# Fitting a helical minibinder to ribose 5-phosphate isomerase B

How do you grip a surface whose side chains are already comfortable in water? This site on ribose 5-phosphate isomerase B from Alphaproteobacteria mixes glutamates and amides with a few aromatic rings and leucines, and any polar group a binder buries needs compensation for the water it loses.

The target sequence: MSIFIASDHAGFELKEYLQTQFNLLNLGTHNEESCDYPVFAKKLAIRLKNDDKGILICGTGIGMSIAANRFKNIRAALCFNEEMAKLARQHNDANILVLGARIISPETAKTCVEKFLSTDFEGGRHQRRLELIDI

The starting 76-residue minibinder: SYMEDLQQDFRETVRRLKNTLKRLKKVQKAIRSGAHGGHSEEEMAELKEREGRLQRVARYARIRLANLQKALAALQ

Predicted complex (target, then binder):
């Protein structure tokens, strides 16, 4: 299992911080210059395999969530706190955590990543609901 | 492979650190030049904020490099 991270310029510093806290494979951006978040959402989404997880960051997280969810095997969850990150895993089998660098603190982002990476999907009734989404 | 991914991330992180330090020097030079009255208070505040961000990013890159070196050594 590999864990990938990507951001646009708005998420750049938060992405660099999170890399000091977790073993994340950085797919860009690599500086603070303005760039187009859909490029990085696509780069991460096509790289994700099997049980891999991803983290996408932009200013609010909204654009990254929209862009990543255009990919068929992707369940990207925009989360503002650790409870959302936990439930995204438990109930929705999310494989990408989306964060808004201008919305949450670095400390909250860290706890979201911790919960996201440490929480298993519950299965059961939630599996049936996922099957309805994937049609 | 995972080892190849770590090696790639190491090379990218080295490039990021070098570029960050280069940008930091430019910002610090601009701050020194503005101290002679060339910049408004707003311009100086923006330069100081950018300096702080670049210093933090450089620190993060150094930490990431140290962690990558440990991870790569453990795989050999």
């Amino acid at each position: 299992m590999s864990i990938f991270i990507a951001s646009d310029h708005a998420g750049f510093e938060l992405k660099e911080y999170l890399q000091t806290q977790f073993n994340l494979l950085n797919l860009g951006t690599h500086n603070e210059e303005s760039c187009d978040y859909p490029v990085f959402a696509k780069k991460l989404a096509i790289r994700l395999k099997n049980d891999d997880k991803g983290i996408l960051i932009c200013g609010t997280g909204i654009g990254m969530s929209i862009a990543a969810n255009r990919f068929k095997n992707i369940r990207a969850a925009l989360c503002f706190n650790e409870e959302m990150a936990k439930l995204a895993r438990q109930h929705n089998d999310a494989n990408i955590l989306v964060l808004g660098a201008r919305i949450i603190s670095p400390e909250t982002a860290k706890t979201c990543v911790e919960k996201f990476l440490s929480t298993d999907f519950e299965g059961g009734r939630h599996q049936r609901r996922l099957e309805l989404i994937d049609i | 492979s995972y080892m190849e991914d770590l090696q790639q991330d190491f090379r990218e992180t080295v490039r990021r650190l070098k570029n960050t330090l280069k940008r930091l020097k430019k910002v610090q030079k601009a701050i020194r030049s503005g101290a002679h009255g060339g910049h408004s208070e707003e311009e100086m505040a923006e330069l100081k904020e950018r300096e702080g961000r670049l210093q933090r990013v450089a620190r993060y890159a150094r930490i990431r490099l140290a962690n990558l070196q440990k991870a790569l050594a453990a795989l050999q």

All complexes here are computer models, so the binding outcomes are predictions, not measurements. Each round mutates the best design so far, called the reference. Target residues are labelled as such; all others belong to the binder.

## 1. Arg16→Glu and Arg56→Ala

Arg16, on helix 1, forms a salt bridge with target Glu16, lies against target Phe12 and hydrogen-bonds to target Gln19 and His30. Arg56, on helix 2, pairs with target Glu13. The Glu16/Ala56 variant is predicted to be a far weaker binder than the reference.

No reliable bound arrangement emerges. Removing salt bridges from both helices is a plausible cause, though this round cannot apportion the damage.

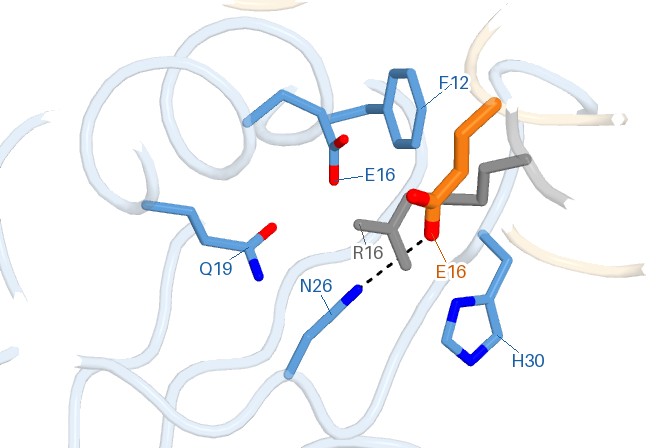
Arg16→Glu, with the old side chain gray, the new one orange, and target Phe12, Glu16, Gln19, Asn26 and His30 blue. Dashes in these pictures mark polar contacts in a single prediction; the text goes by what most predictions agree on, which may be fewer bonds.

## 2. Asp9→Leu and Tyr60→Met

Asp9 hydrogen-bonds to target Gln19, while Tyr60 rests across target Glu16, Tyr17 and Thr20. With leucine and methionine under evaluation, the model gives a much looser binder than the reference.

The binder finds no convincing placement. Losing a polar anchor, a broad aromatic surface or both could be responsible.

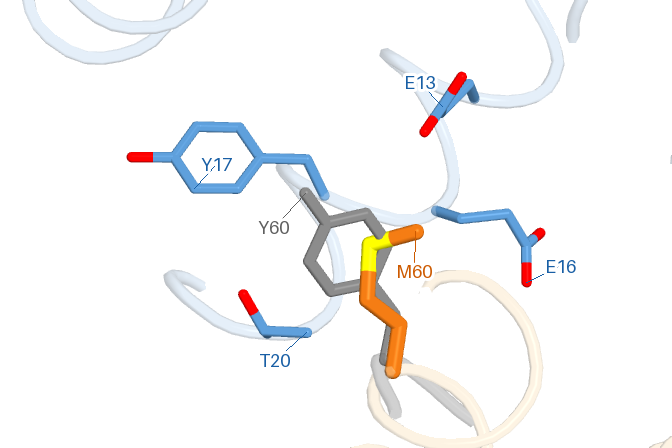
Tyr60→Met beside target Glu13, Glu16, Tyr17 and Thr20.

## 3. Arg23→Ile

Arg23 lies along target Asn31 and forms a salt bridge with target Glu33. Predicted binding after the switch to isoleucine is stronger, and this becomes the reference.

Ile23 makes no lasting target contact, so the contacts do not explain the gain. An exposed salt bridge may contribute little in this background.

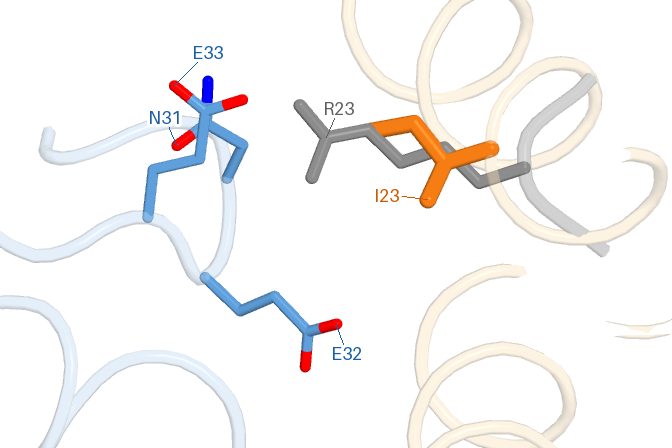
Arg23→Ile near target Asn31, Glu32 and Glu33.

## 4. Arg16→Gln and Asn19→Asp

Arg16 engages target Phe12, Glu16, Gln19 and His30, whereas Asn19 only grazes target Asn31. If both mutations are made, the binder is expected to bind better. Both are carried forward.

Gln16 still touches target Phe12 and hydrogen-bonds to target Glu16 and His30; Asp19 has no steady partner. Asp9 moves from target Gln19 to target Leu25 and the backbone of target Asn26, while Arg64 gains a hydrogen bond to target Gln19. The shorter amide may let helix 1 settle better, but neither mutation is tested alone.

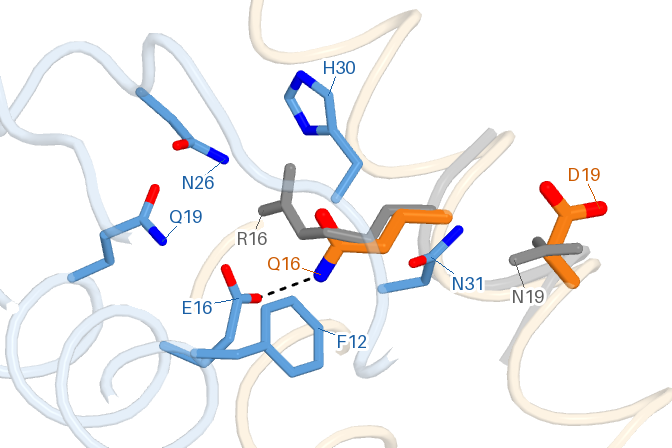
Arg16→Gln and Asn19→Asp with target Phe12, Glu16, His30 and Asn31.

## 5. Asp9→Ala and Gln16→Tyr

Asp9 now contacts target Leu25 and Asn26, and Gln16 sits among target Phe12, Glu16 and His30. The Ala9/Tyr16 variant is computed to be a far weaker binder than the reference.

Ala9 disengages and Tyr16 keeps only target Phe12. Glu12 also leaves target His30, and Arg50 loses a salt bridge to target Glu32. The combined loss of hydrogen bonds probably loosens helix 1.

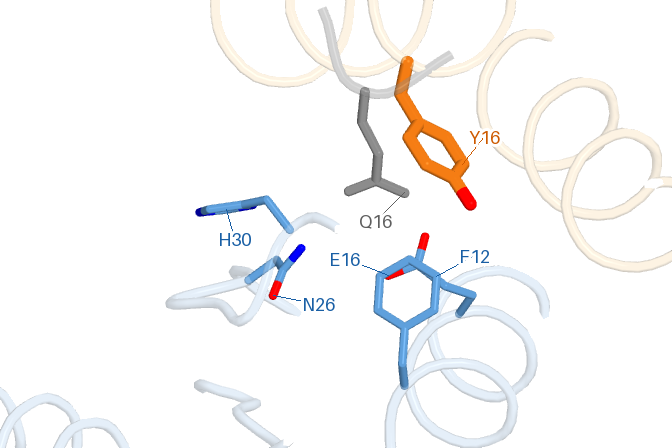
Gln16→Tyr among target Phe12, Glu16, Asn26 and His30.

## 6. Leu54→Arg

Leu54, on helix 2, just brushes target Glu32. Arginine is evaluated here, and the result is a looser predicted binder than the reference.

Arg54 forms a salt bridge with target Glu32, but Arg50 loses its own. The mutation appears to swap partners without adding an ion pair.

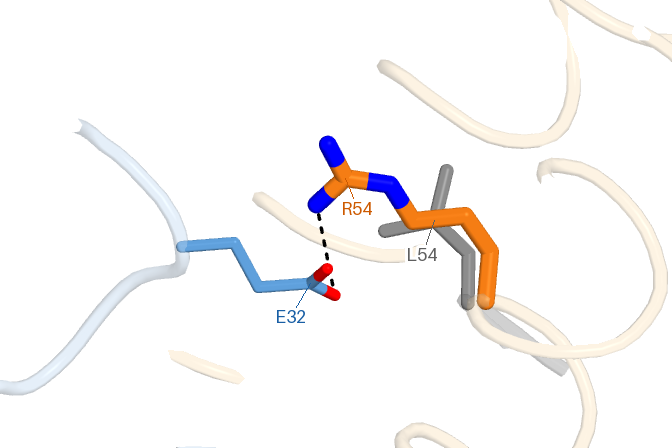
Leu54→Arg beside target Glu32.

## 7. Leu6→Arg and Leu54→Tyr

Both leucines make marginal contact, Leu6 with target Leu25 and Leu54 with target Glu32. Modelled binding after these mutations is much weaker.

Arg6 hydrogen-bonds to target Asn23 and meets target Leu25, while Tyr54 leans on target Glu32. However, Asp9 loses target Leu25 and Asn26, and Gln16 loses its hydrogen bond to target His30. The new contacts seem to displace more valuable ones.

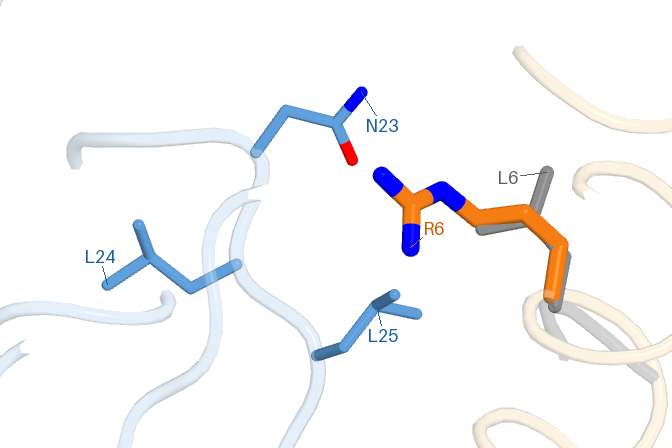
Leu6→Arg near target Asn23, Leu24 and Leu25.

## 8. Ala61→Lys

Ala61, on helix 2, has no regular target contact. If it becomes lysine, the binder is predicted to bind far worse.

Lys61 forms a salt bridge with target Glu16, and Tyr2 reaches target Leu25. Meanwhile Asp9, Glu12 and Gln16 lose their packing against target Leu25, His30 and Phe12, respectively. Accommodating the long side chain probably shifts helix 1.

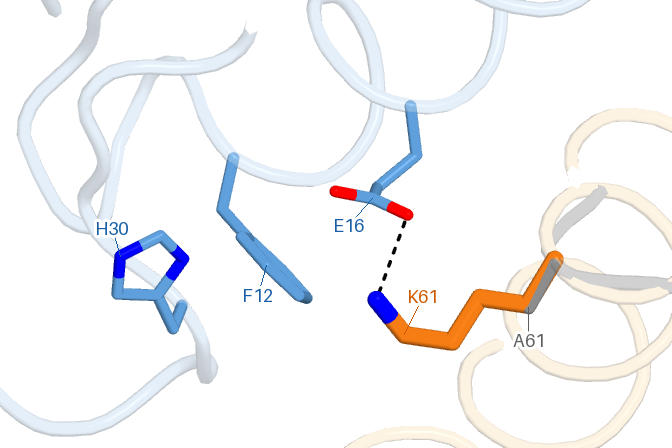
Ala61→Lys with target Phe12, Glu16 and His30.

## 9. Gln16→Glu

Gln16 touches target Phe12 and hydrogen-bonds to target Glu16 and His30. The glutamate variant is about the same as the reference in predicted binding, so glutamine stays.

The new carboxylate hydrogen-bonds to target Asn26 and His30, perhaps offsetting both repulsion from target Glu16 and Asp9's lost contacts. This tolerance casts suspicion on Arg56→Ala in round 1, although the backgrounds differ.

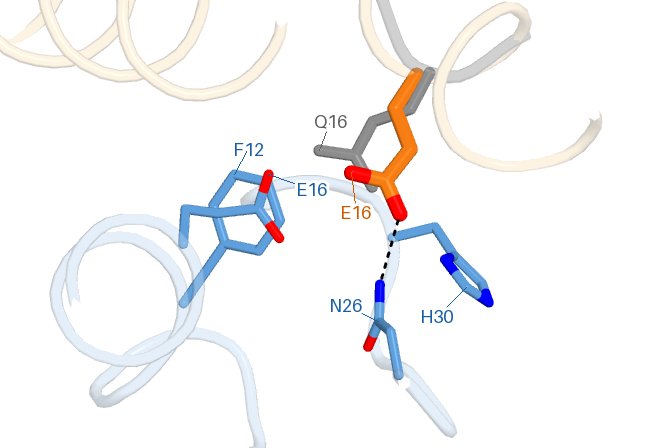
Gln16→Glu among target Phe12, Glu16, Asn26 and His30.

## 10. Ile23→Arg and Leu54→Arg

Ile23 has no settled partner, and Leu54 skims target Glu32. Evaluating the arginines together gives a tighter predicted binder, which becomes the reference.

Arg23 regains target Asn31 and its salt bridge to target Glu33, Arg54 takes target Glu32 from Arg50, and Tyr2 meets target Leu25. Each arginine is unfavorable in an earlier background (rounds 3 and 6), so their value seems to depend on context. Holding adjacent glutamates together may steady the binder against this loop.

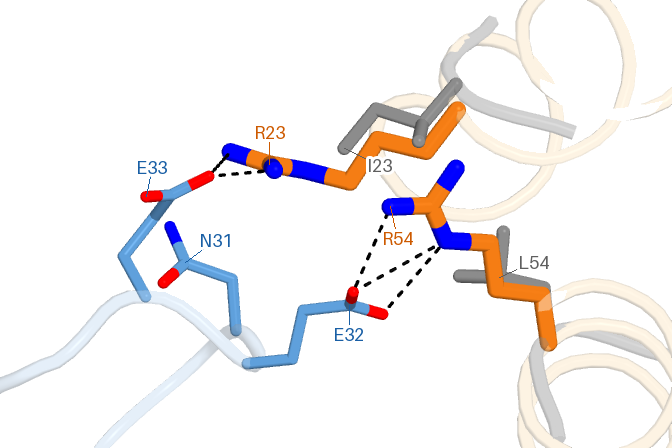
Ile23→Arg and Leu54→Arg with target Asn31, Glu32 and Glu33.

## 11. Arg64→Tyr and Ala71→Asn

Arg64 lies against target Gln19 and hydrogen-bonds to the backbone of target Leu24. Ala71, further along helix 2, makes no consistent contact. Computed binding after both mutations is weaker.

Tyr64 preserves those interactions and adds a hydrogen bond to target Gln19, while Asn71 scarcely reaches target Asn23. Gln16, however, loses a hydrogen bond it makes to target Asn26 in the current reference, suggesting a less favorable fit.

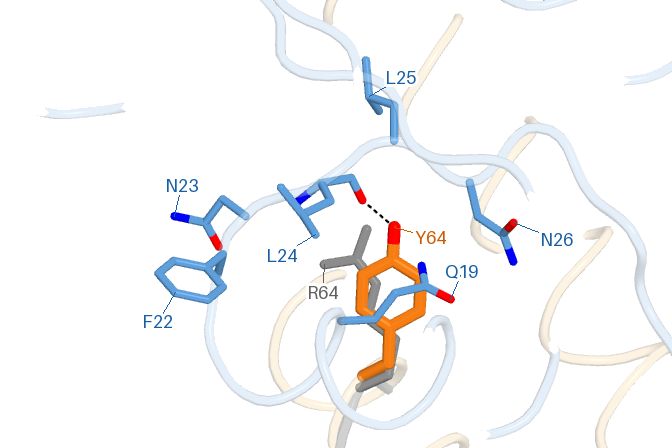
Arg64→Tyr near target Gln19, Asn23, Leu24 and Asn26.

## 12. Asp5→Glu and Ala61→Lys

Asp5, early in helix 1, touches target Leu25 and pairs with target Arg47; Ala61 remains unengaged. If both are mutated, the binder is expected to bind far worse.

Glu5 keeps the salt bridge and Lys61 pairs with target Glu16. But Glu5 and Tyr2 come off target Leu25, Asp9 loses its bond to target Asn26, and Glu12 leaves target His30. The disturbance resembles round 8, so lysine alone might account for it.

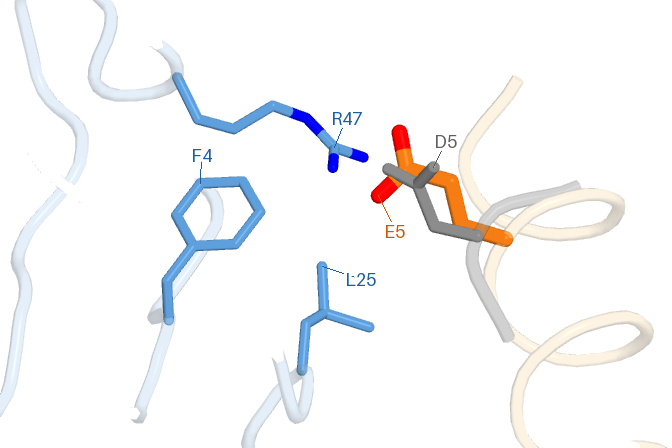
Asp5→Glu with target Phe4, Leu25 and Arg47.

## 13. Asp5→Glu and Arg64→Tyr

Asp5 contacts target Leu25 and Arg47, and Arg64 contacts target Gln19 and Leu24. The Glu5/Tyr64 variant is modelled as a much weaker binder than the reference.

Both replacements retain their partners, while the bond from Gln16 to target Asn26 disappears again. Such modest contact changes do not readily explain so large a drop.

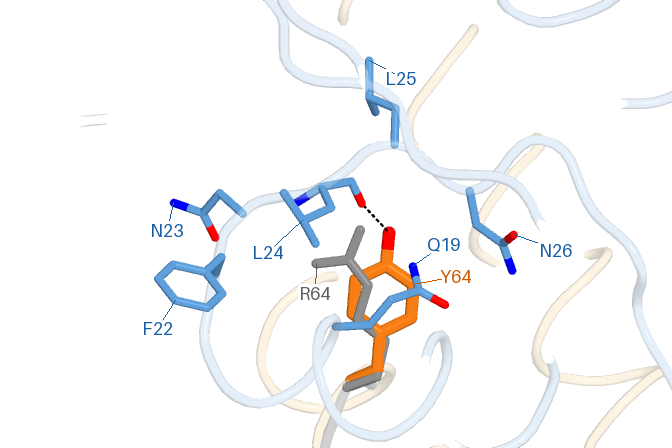
Arg64→Tyr beside target Gln19, Leu24 and Leu25.

## 14. Arg64→Tyr

Arg64 holds target Gln19 and the backbone of target Leu24. This time tyrosine is evaluated alone, and the predicted result is a far looser binder than the reference.

Tyr64 hydrogen-bonds to both partners, and Gln16 again loses target Asn26. Tyrosine is therefore sufficient for a penalty, which Asn71 may soften in round 11. Arginine's flexibility or positive charge may suit this acidic surface better than a rigid ring.

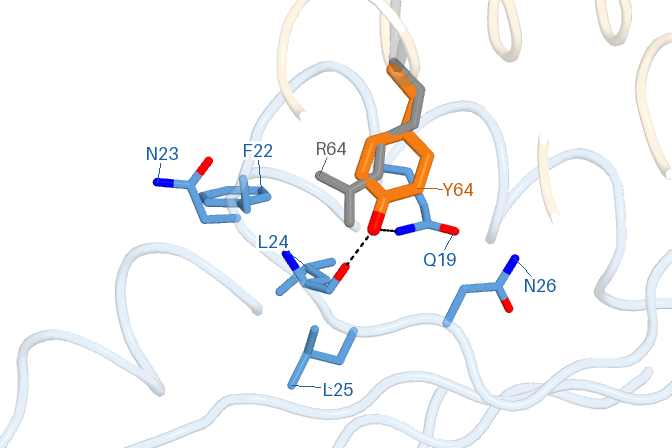
Arg64→Tyr with target Gln19, Phe22, Leu24 and Asn26.

## 15. Gln16→Arg and Arg23→Lys

Gln16 hydrogen-bonds to target Glu16, Asn26 and His30, while Arg23 spans target Asn31 and Glu33. Predicted binding after this pair of mutations is much weaker.

Arg16 forms a salt bridge with target Glu16 and touches target Phe12 and His30, but neither it nor Asp9 bonds to target Asn26. Lys23 keeps only the salt bridge to target Glu33. The extra ion pair apparently cannot repay the lost hydrogen bonds and packing.

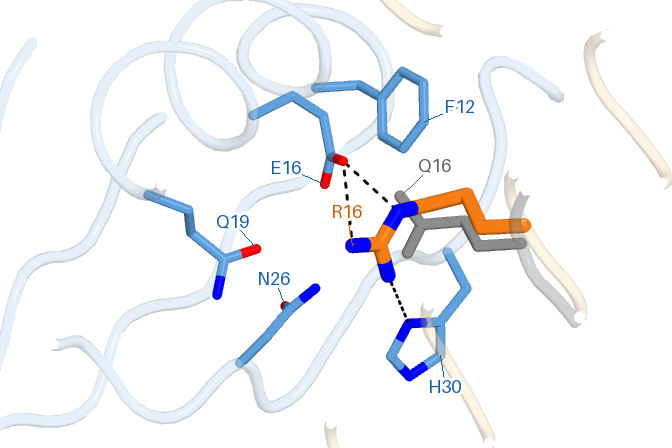
Gln16→Arg among target Phe12, Glu16, Asn26 and His30.

## 16. Asp9→Thr and Arg54→Tyr

Asp9 bonds to the backbone of target Asn26, and Arg54 pairs with target Glu32. If threonine and tyrosine replace them, the binder is predicted to bind far worse.

Thr9 only grazes target Leu25 and Asn26. Tyr54 hydrogen-bonds to target Glu32, and Arg64 gains contact with target Thr20. Either the missing backbone bond or the missing salt bridge could drive the loss.

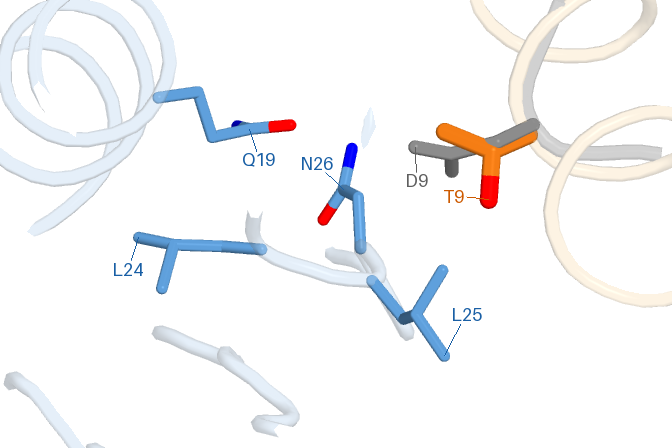
Asp9→Thr near target Gln19, Leu24, Leu25 and Asn26.

## 17. Arg54→Phe and Arg56→Ala

These arginines form salt bridges with target Glu32 and Glu13, respectively. The Phe54/Ala56 variant is a far weaker predicted binder than the reference.

The binder docks differently, with Phe54 against target Glu13 and Ala56 just reaching target Thr20. The salt bridges probably help set the position of helix 2.

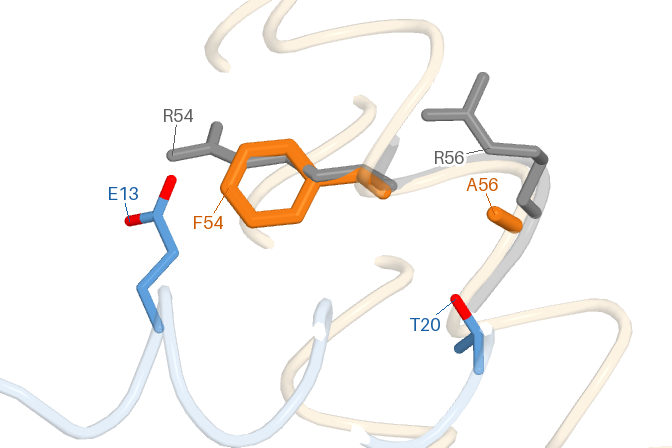
Arg54→Phe and Arg56→Ala with target Glu13 and Thr20, the old binder superimposed on the new pose.

## What this target wants from a binder

The best design comes from round 10 and carries Arg16→Gln, Asn19→Asp and Leu54→Arg, with Arg23 restored. Its interface is modelled confidently, and its predicted binding is far better than the starting design's.

Its sequence: SYMEDLQQDFRETVRQLKDTLKRLKKVQKAIRSGAHGGHSEEEMAELKEREGRRQRVARYARIRLANLQKALAALQ

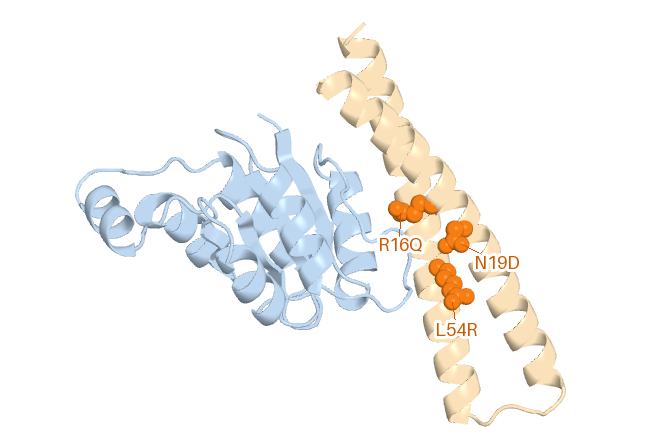
The final complex, with the target pale blue, the binder pale orange and side chains that differ from the start as orange spheres.

On helix 1, the predictions favor compact polar side chains: Asp5 at target Arg47, Asp9 at the backbone of target Asn26, and Gln16 among target Glu16, Asn26 and His30. Glutamate is tolerated at position 16 in the one background where it is tested alone. Tyr2 and Glu12 add contact with target Leu25 and His30.

They also favor Arg23 and Arg54 together, facing target Glu33 and Glu32, with Arg56 at target Glu13 and Arg64 at the backbone of target Leu24. Val57, Tyr60 and Ile63 supply nonpolar and aromatic surface along the target helix from Phe12 to Thr20. Support for positions 5, 9, 56 and 60 comes only from paired mutations, and positions 2, 12, 57 and 63 are never varied.

The models argue against lysine at 61, tyrosine at 64 and, less certainly, bulky residues at 16. More generally, they disfavor new contacts that come at the expense of helix 1's hold on the target loop from Leu25 to His30.